An isoleucine on an exposed strand lay at the heart of this site, where a binder could reach both its greasy side chain and its backbone. It belonged to our target, a UTRA domain-containing protein from the Burkholderia cepacia complex.

The target's sequence was: MQIENGRGAFVTEKAVSYKIDKRTRSLESMVRSDHDMVVKMLKTARIEAEPDVARALGLTLGADVWILDSLSTIDKKPAISARHSFPADPFPYLGERYRKARSITATLKTYGVESTRKSMLISARLAELADLNLPKLNWPASVLCTESLYVDQEGQSVIHGVSRFAGERMELQFD

The starting binder, a 63-residue minibinder, was: MTFEEFAEILMPLLLKIQKEYKLEEIKATVENPDPKDDDDYYATITWRKKDDEVVIKILKKFN

Here is the predicted structure of the unmutated complex.
């Protein structure tokens, strides 16, 4: 016997449905074709990994990582702030190689590594004081944050990346 | 559509939703269970409004 009128107190939150357009270009593709994007290298250093970075990369606490901090401008205005972290031991002299190659992909190729994004956490939120390296935000402003983990051909974690995007600049890119 | 392309489309979409509905935050996780297969991924989207939580699951279409 099937019960047809079982009215459970099932409260579902509001569902939001959006059409995904596969013709929407990636940020890298759009910047290269439609906008003047410049990546400024802010810092390269070998430091002790923060605990969350060590966990993400499968390193012991206290292990060293390379960090590459960058600020990207789009049409001469700051738009993207990023930190990429790499295990230090497998990548000797990564900072020097990056400063020469100016490309993470090209740098990793010098070690025989091709990286693939394994996972990505994306959040859109209101800007906070911690977003100070995204100057000229129009308040109230939105910030898009990503946290990504990249793996090599054998599935080993090789990059932990955190990026923050100025939300006002992001809308202009896709409109 | 690859994992990378889907994730990059999702970024401006989440931002648009956050602005339109004036959310404090909306989040998504996108995972590629097999990094060698760029076309096999899924996403889970969550947002909060006053203690309520909306969960949307998006599975990649089959190639």
């Amino acid at each position: 016997m099937q019960i047809e009128n079982g009215r459970g107190a099932f409260v579902t939150e509001k569902a939001v449905s959006y059409k995904i357009d596969k013709r929407t270009r990636s940020l890298e593709s759009m910047v290269r074709s439609d906008h003047d994007m410049v990546v400024k290298m802010l810092k390269t250093a070998r430091i002790e990994a923060e605990p969350d970075v060590a966990r993400a990369l499968g390193l012991t606490l206290g292990a060293d990582v390379w960090i590459l901090d960058s600020l990207s401008t789009i049409d001469k205005k700051p738009a993207i702030s990023a930190r990429h972290s790499f295990p230090a031991d497998p990548f000797p002299y990564l900072g020097e190689r990056y400063r020469k190659a100016r490309s993470i992909t090209a740098t990793l190729k010098t070690y025989g590594v091709e990286s693939t994004r394994k996972s990505m956490l994306i959040s859109a939120r209101l800007a906070e004081l911690a977003d100070l390296n995204l100057p000229k935000l129009n308040w109230p402003a939105s910030v898009l944050c990503t946290e990504s983990l990249y793996v090599d051909q054998e599935g080993q974690s090789v990059i932990h990346g955190v990026s923050r995007f100025a939300g006002e600049r992001m809308e202009l890119q896709f409109d | 559509m690859t994992f990378e392309e889907f994730a990059e489309i999702l970024m401006p979409l989440l931002l648009k939703i956050q602005k339109e509905y004036k959310l404090e935050e909306i989040k998504a996780t996108v995972e590629n269970p097999d990094p060698k297969d760029d076309d096999d991924y899924y996403a889970t989207i969550t947002w909060r409004k006053k203690d309520d939580e909306v969960v949307i699951k998006i599975l990649k279409k089959f190639n």

Every structure and binding effect here came from a model's predictions, and none should be taken as an experimental result.

That isoleucine was the target's I122. The binder's first strand ran alongside it, pairing backbone to backbone with target K118, M120, I122, A124 and L126, while the binder's first helix brought L10, M11 and L14 against its side chain. Each round made one replacement in the best design so far, which we call the parent.

We began with K27R, on the binder's first strand, and predicted binding was essentially unchanged. The lysine had rested against target S123, and the arginine kept that contact while also reaching L121. One long, positive side chain apparently served as well as the other, and the parent stayed.

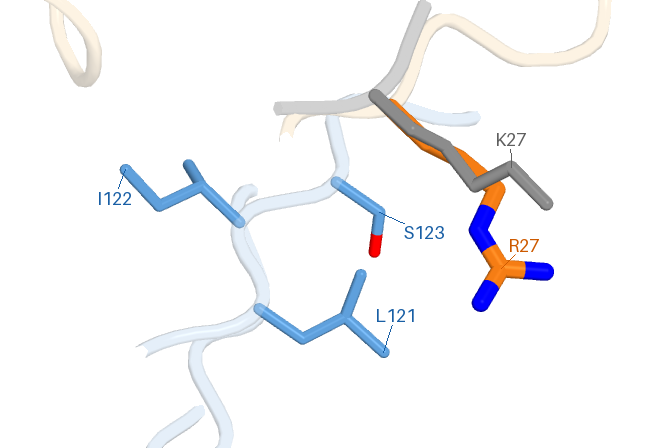
K27R beside target L121, I122 and S123, with the old side chain in gray, the new one in orange and target residues in blue. The close-ups each come from a single predicted structure, whose polar contacts are dashed; only those that persist from model to model count as bonds in the text.

With M11I, in the first helix, the binder was predicted to bind worse. The methionine had settled among target M120, I122, L144 and T146, whereas the variant could not be placed reliably. Isoleucine is hydrophobic too, but it is shorter and branches near the backbone, so it probably could not follow the same recess. We kept methionine.

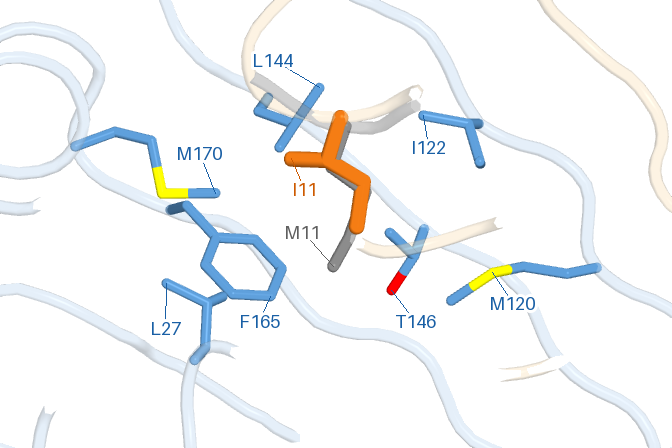
M11I laid onto the parent's pose, among target L27, M120, I122, L144 and T146.

Next came T29Y, on the first strand, and predicted binding was stronger. The threonine had only grazed target M120 and L121. The tyrosine lay against S119 and L121, and binder E31 also gained contact with S119. A broad aromatic ring plausibly covered sheet surface that threonine was too small to reach. This design became the parent.

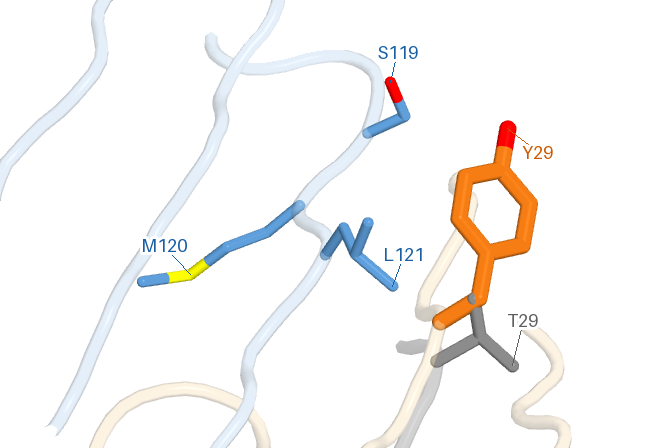
T29Y with target S119, M120 and L121.

I26Q, on the same strand, made predicted binding much weaker and was dropped. The isoleucine had shared a backbone hydrogen bond with target A124, and the variant had no dependable pose. Glutamine can make that same bond, so the cause presumably lay in the side chain. Isoleucine favors strands and may have helped hold this one in shape.

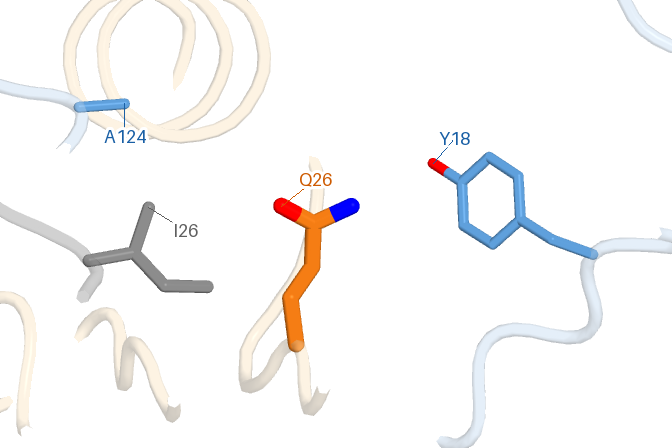
I26Q laid onto the parent's pose, near target Y18 and A124.

A28M was predicted to bind worse than the parent. Both alanine and methionine at this strand position paired with the backbone of target I122. Binder F3 and E31 picked up contacts with target K118, but the helix's L10 lost its contact with I122. The longer side chain may have crowded the space between helix and strand, and the parent stood.

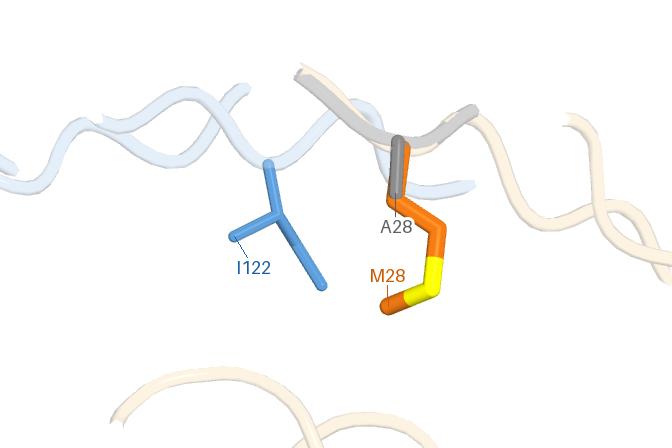
A28M opposite target I122.

At the same position, A28L gave weaker predicted binding. The leucine kept the backbone bond and, unlike alanine, pressed its own side chain against target I122. Once again, though, binder L10 came away from I122. The new hydrophobic contact seemed to displace an existing one, so alanine remained.

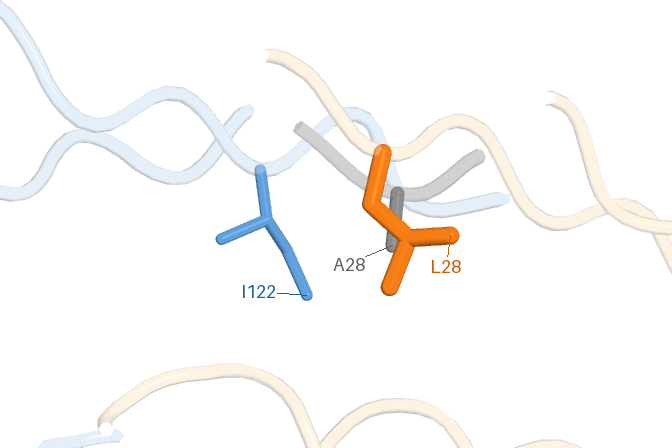
A28L next to target I122.

For E8S, in the first helix, predicted binding held about level. The glutamate had merely brushed target S26 in this parent, and the serine touched I20 instead. Exchanging a long acid for a small polar group seemed to trade one minor contact for another, and we did not carry it forward.

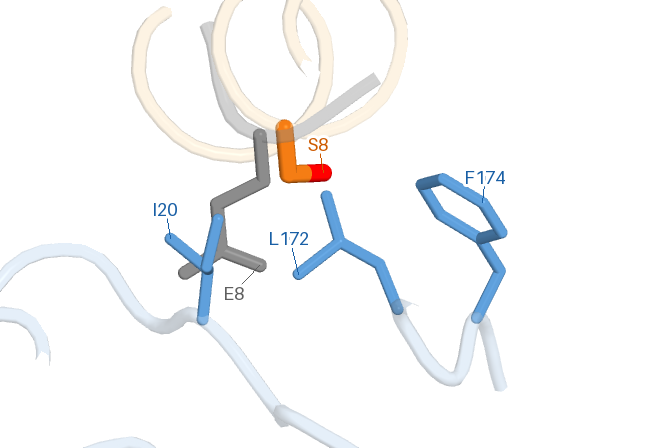
E8S with the parent laid onto the new pose, near target I20, L172 and F174.

At the end of the binder's first strand, N32D weakened predicted binding. Aspartate retained the asparagine's hydrogen bonds with target K118, but the pose shifted. Binder P33 lost its own bond to K118, and L15 left target A124. An acid beside a lysine might sound attractive, yet no salt bridge appeared, and the added charge may have disturbed the alignment. Asparagine stayed.

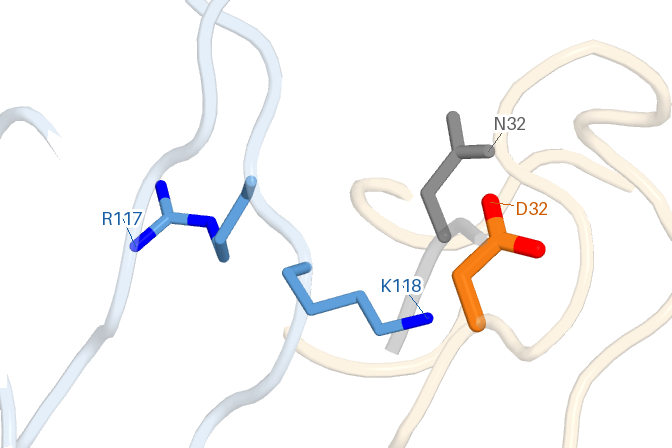
N32D beside target R117 and K118.

E24R reversed a charge at the strand's other end, with no real change in predicted binding. The glutamate had only skimmed target A124, R125 and L126 in this parent, while the arginine made a backbone hydrogen bond with L126. Binder P12 gained target M170, and K27 lost L121. Side-chain charge appeared to matter little here, and the parent was retained.

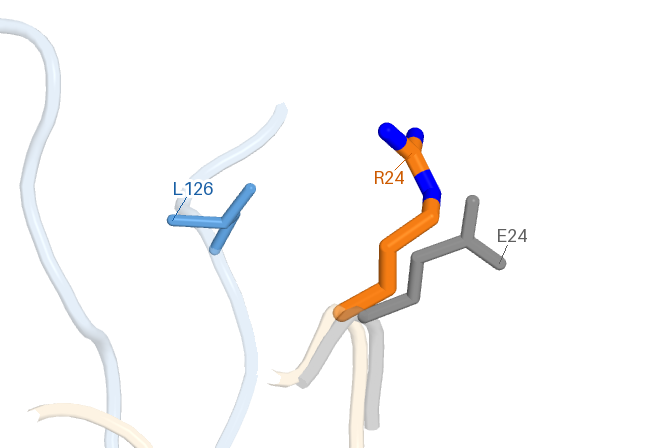
E24R alongside target L126.

Returning to position 26, I26Y was predicted to bind far worse. Where isoleucine had paired with target A124, the tyrosine variant found no credible placement. Neither a polar amide nor a large ring had substituted, which suggested a need for a compact, branched hydrophobic residue. The parent kept its isoleucine.

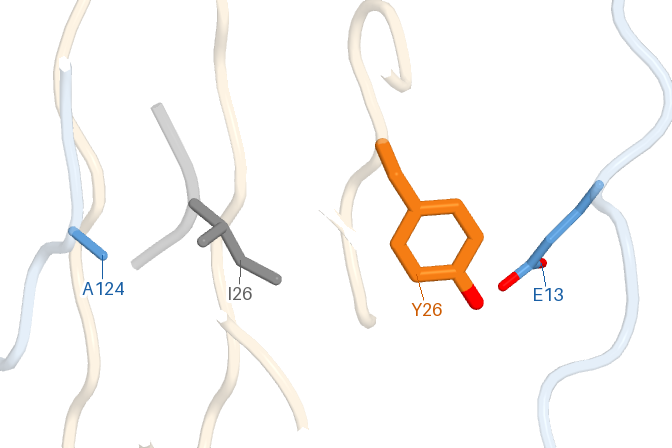
I26Y laid onto the parent's pose, near target E13 and A124.

Predicted binding was much weaker with L14D, in the first helix. The leucine had leaned on target I122, and the aspartate variant could not be docked with confidence. Burying a carboxylate against a hydrocarbon side chain costs it its water and offers no partner in return, a likely explanation here. We discarded it.

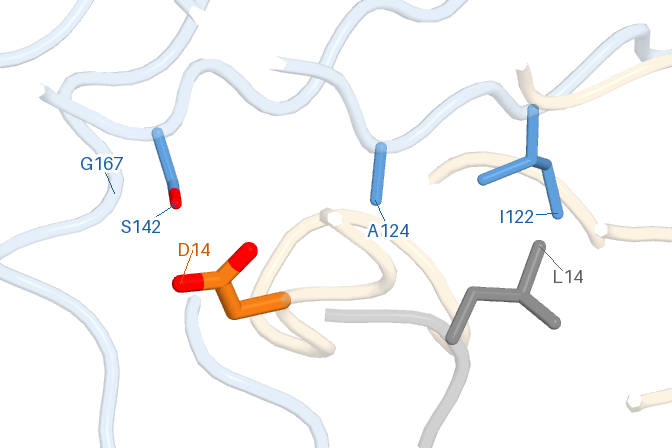
L14D laid onto the parent's pose, with target I122, A124, S142 and G167.

I9K, earlier in that helix, was predicted to bind better. The isoleucine had touched target I20. The lysine kept that contact, extended along T24 and S26, and hydrogen-bonded to the backbone of D21 and K22. The pose moved, bringing binder M1 onto target I20 and D21, and binder F3 from S119 to K118. Lysine probably suited this loop because its carbon chain could pack while its amine reached exposed carbonyls. The parent now carried T29Y/I9K.

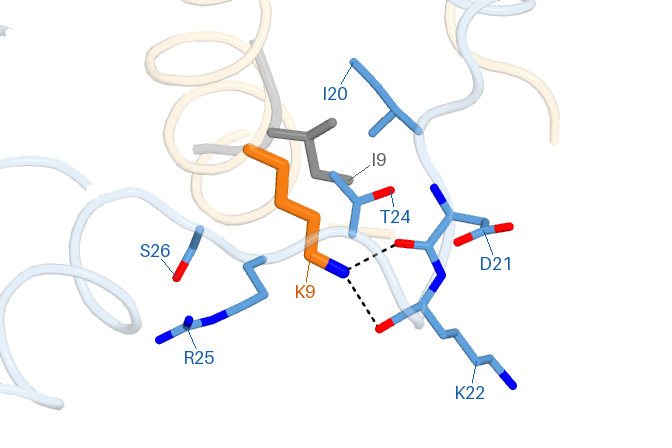
I9K against target I20, D21, K22, T24, R25 and S26.

Further along the helix, Q18G left predicted binding far weaker. The glutamine had lain against target A124 and R125 and hydrogen-bonded to S142, but with glycine no trustworthy pose emerged. Glycine removes the whole side chain and also loosens helices, and either effect could have contributed. The parent was unchanged.

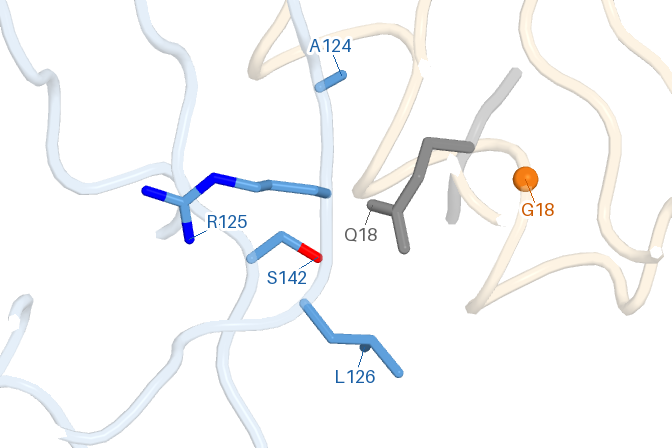
Q18G laid onto the parent's pose, with target A124, R125, L126 and S142.

With Y21M, at the end of the first helix, predicted binding was weaker. The tyrosine had hydrogen-bonded to target Y18, while methionine made no lasting contact. Binder F3 also lost target K118, and E8 lost its bonds to the backbone of target L27 and E28. Methionine's poor ability to hydrogen-bond probably mattered, and we set it aside.

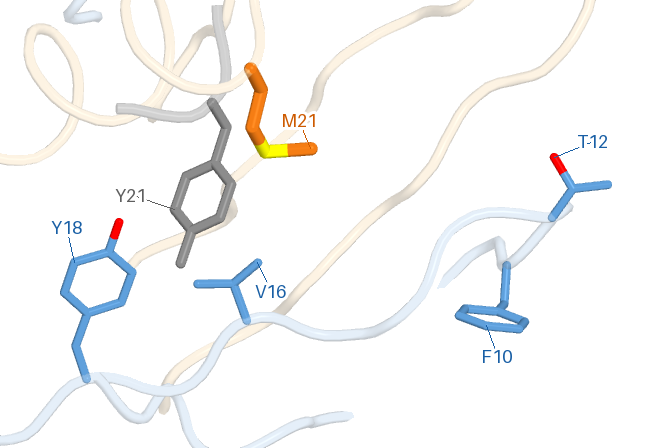
Y21M near target F10, T12, V16 and Y18.

Back on the strand, A28V was predicted to bind much worse and was not kept. The backbone bond to target I122 survived, but the pose shifted, pulling binder M1 off target I20 and D21, and binder E4 off R117. Valine usually suits strands, yet all three larger residues tried here had lost to alanine. Space was probably tight, especially for a branch so near the backbone.

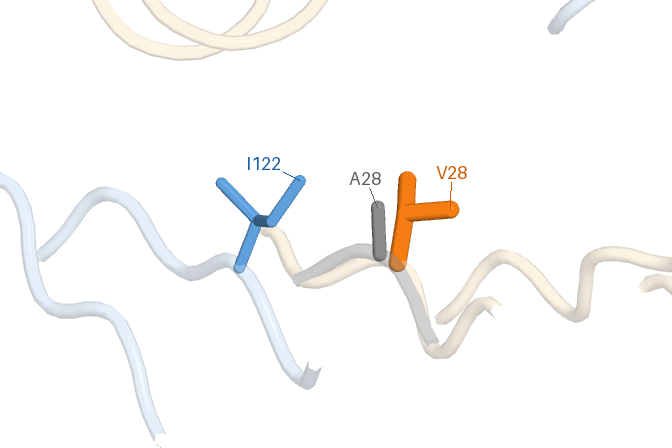
A28V facing target I122.

Y21Q gave stronger predicted binding. Like tyrosine, the glutamine hydrogen-bonded to target Y18. Binder F6, I17 and W47 gained contacts with target M1, I3 and E4, respectively, although binder M11 lost L144. Taken with the methionine result, this suggested that the polar bond mattered, and that a slimmer residue supplying it left room for the target's N-terminal segment. T29Y/I9K/Y21Q became the parent.

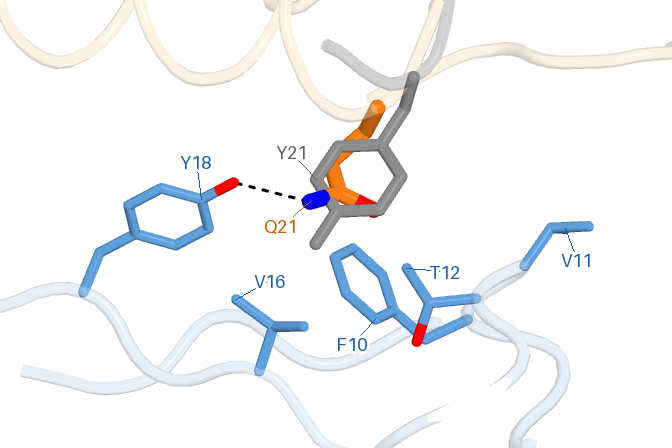
Y21Q with target F10, V11, T12, V16 and Y18.

On the binder's third strand, I56K made predicted binding weaker. Neither residue held a consistent contact with the target, yet the pose changed. Binder K9, M11 and W47 gained target L27, L144 and V16, while binder M1, F6 and E8 lost target D21, M1 and L27. The effect was presumably indirect, perhaps through the binder's own packing, and isoleucine stayed.

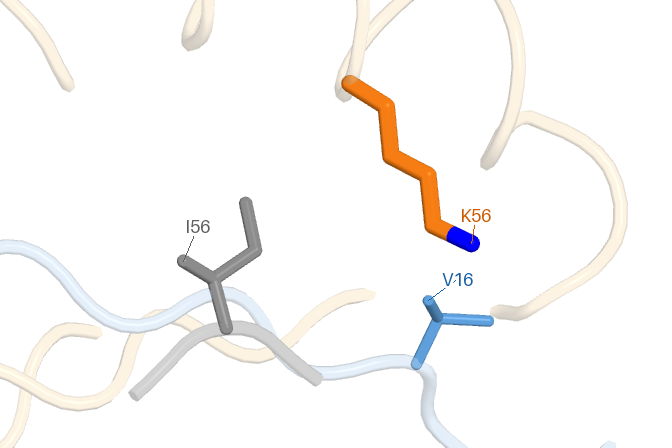
I56K with the parent laid onto the new pose, near target V16.

The T44I variant, altered on the second strand, was predicted to bind far worse. The threonine had made no persistent target contact, yet the variant had no reliable pose. The contacts did not explain this result, and the parent remained.

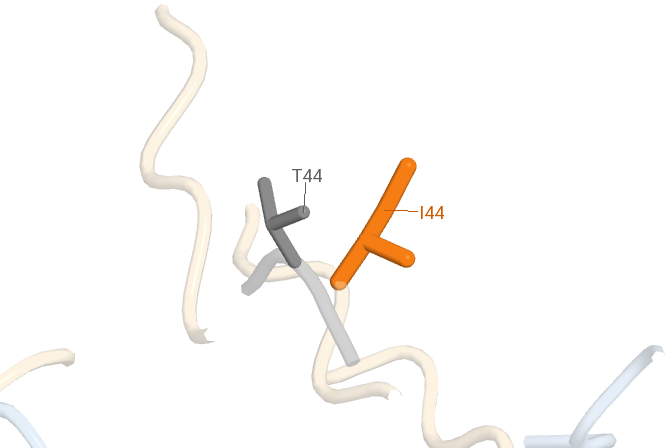
T44I laid onto the parent's pose, with no target residue close enough to draw.

V55P, on the third strand, was predicted to bind worse and was left out. Neither valine nor proline engaged the target steadily, but the pose shifted. Binder F3 and K27 gained target S119 and L121, while binder M1 lost target D21, and F6 lost target M1 and I20. Proline lacks the backbone hydrogen used in sheet pairing, so it may have distorted the binder.

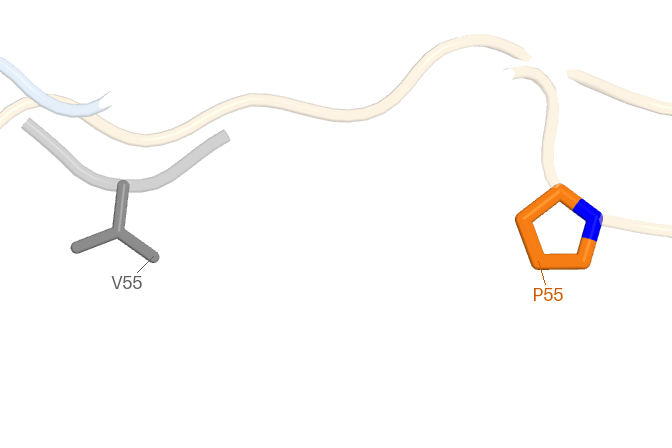
V55P with the parent laid onto the new pose and no target residue close enough to draw.

The best design overall was therefore T29Y/I9K/Y21Q. It was predicted to bind far better than the starting binder, and its modelled interface was a confident one.

Its sequence was: MTFEEFAEKLMPLLLKIQKEQKLEEIKAYVENPDPKDDDDYYATITWRKKDDEVVIKILKKFN

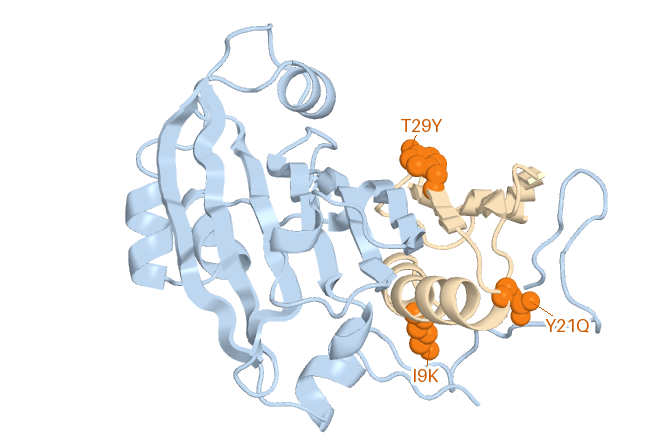
The whole final complex, with the target in pale blue, the binder in pale orange and the side chains changed from the start as orange spheres.

So what did this target want from a binder? The predictions favored a strand paired along target K118 to L126, with a helix covering the hydrophobic patch around I122. On the strand, they favored a branched hydrophobic isoleucine at binder position 26, a small alanine at 28, an aromatic ring at 29 over target S119 and L121, and neutral asparagine at 32. On the helix, they favored flexible methionine at 11 and leucine at 14, with L10 left room to reach target I122.

Around that core, the predictions favored polar side chains long enough to find partners: binder K9 for the backbone of the target loop around D21, binder Q18 for target S142, and binder Q21 for target Y18. Binder positions 8, 24 and 27 tolerated the replacements tried. The things to avoid were extra bulk at 28, an acid at 14 or 32, and the loss of hydrogen bonding at 18 or 21. Binder positions 44, 55 and 56 also called for care, since the replacements there weakened predicted binding without any steady contact of their own to lose.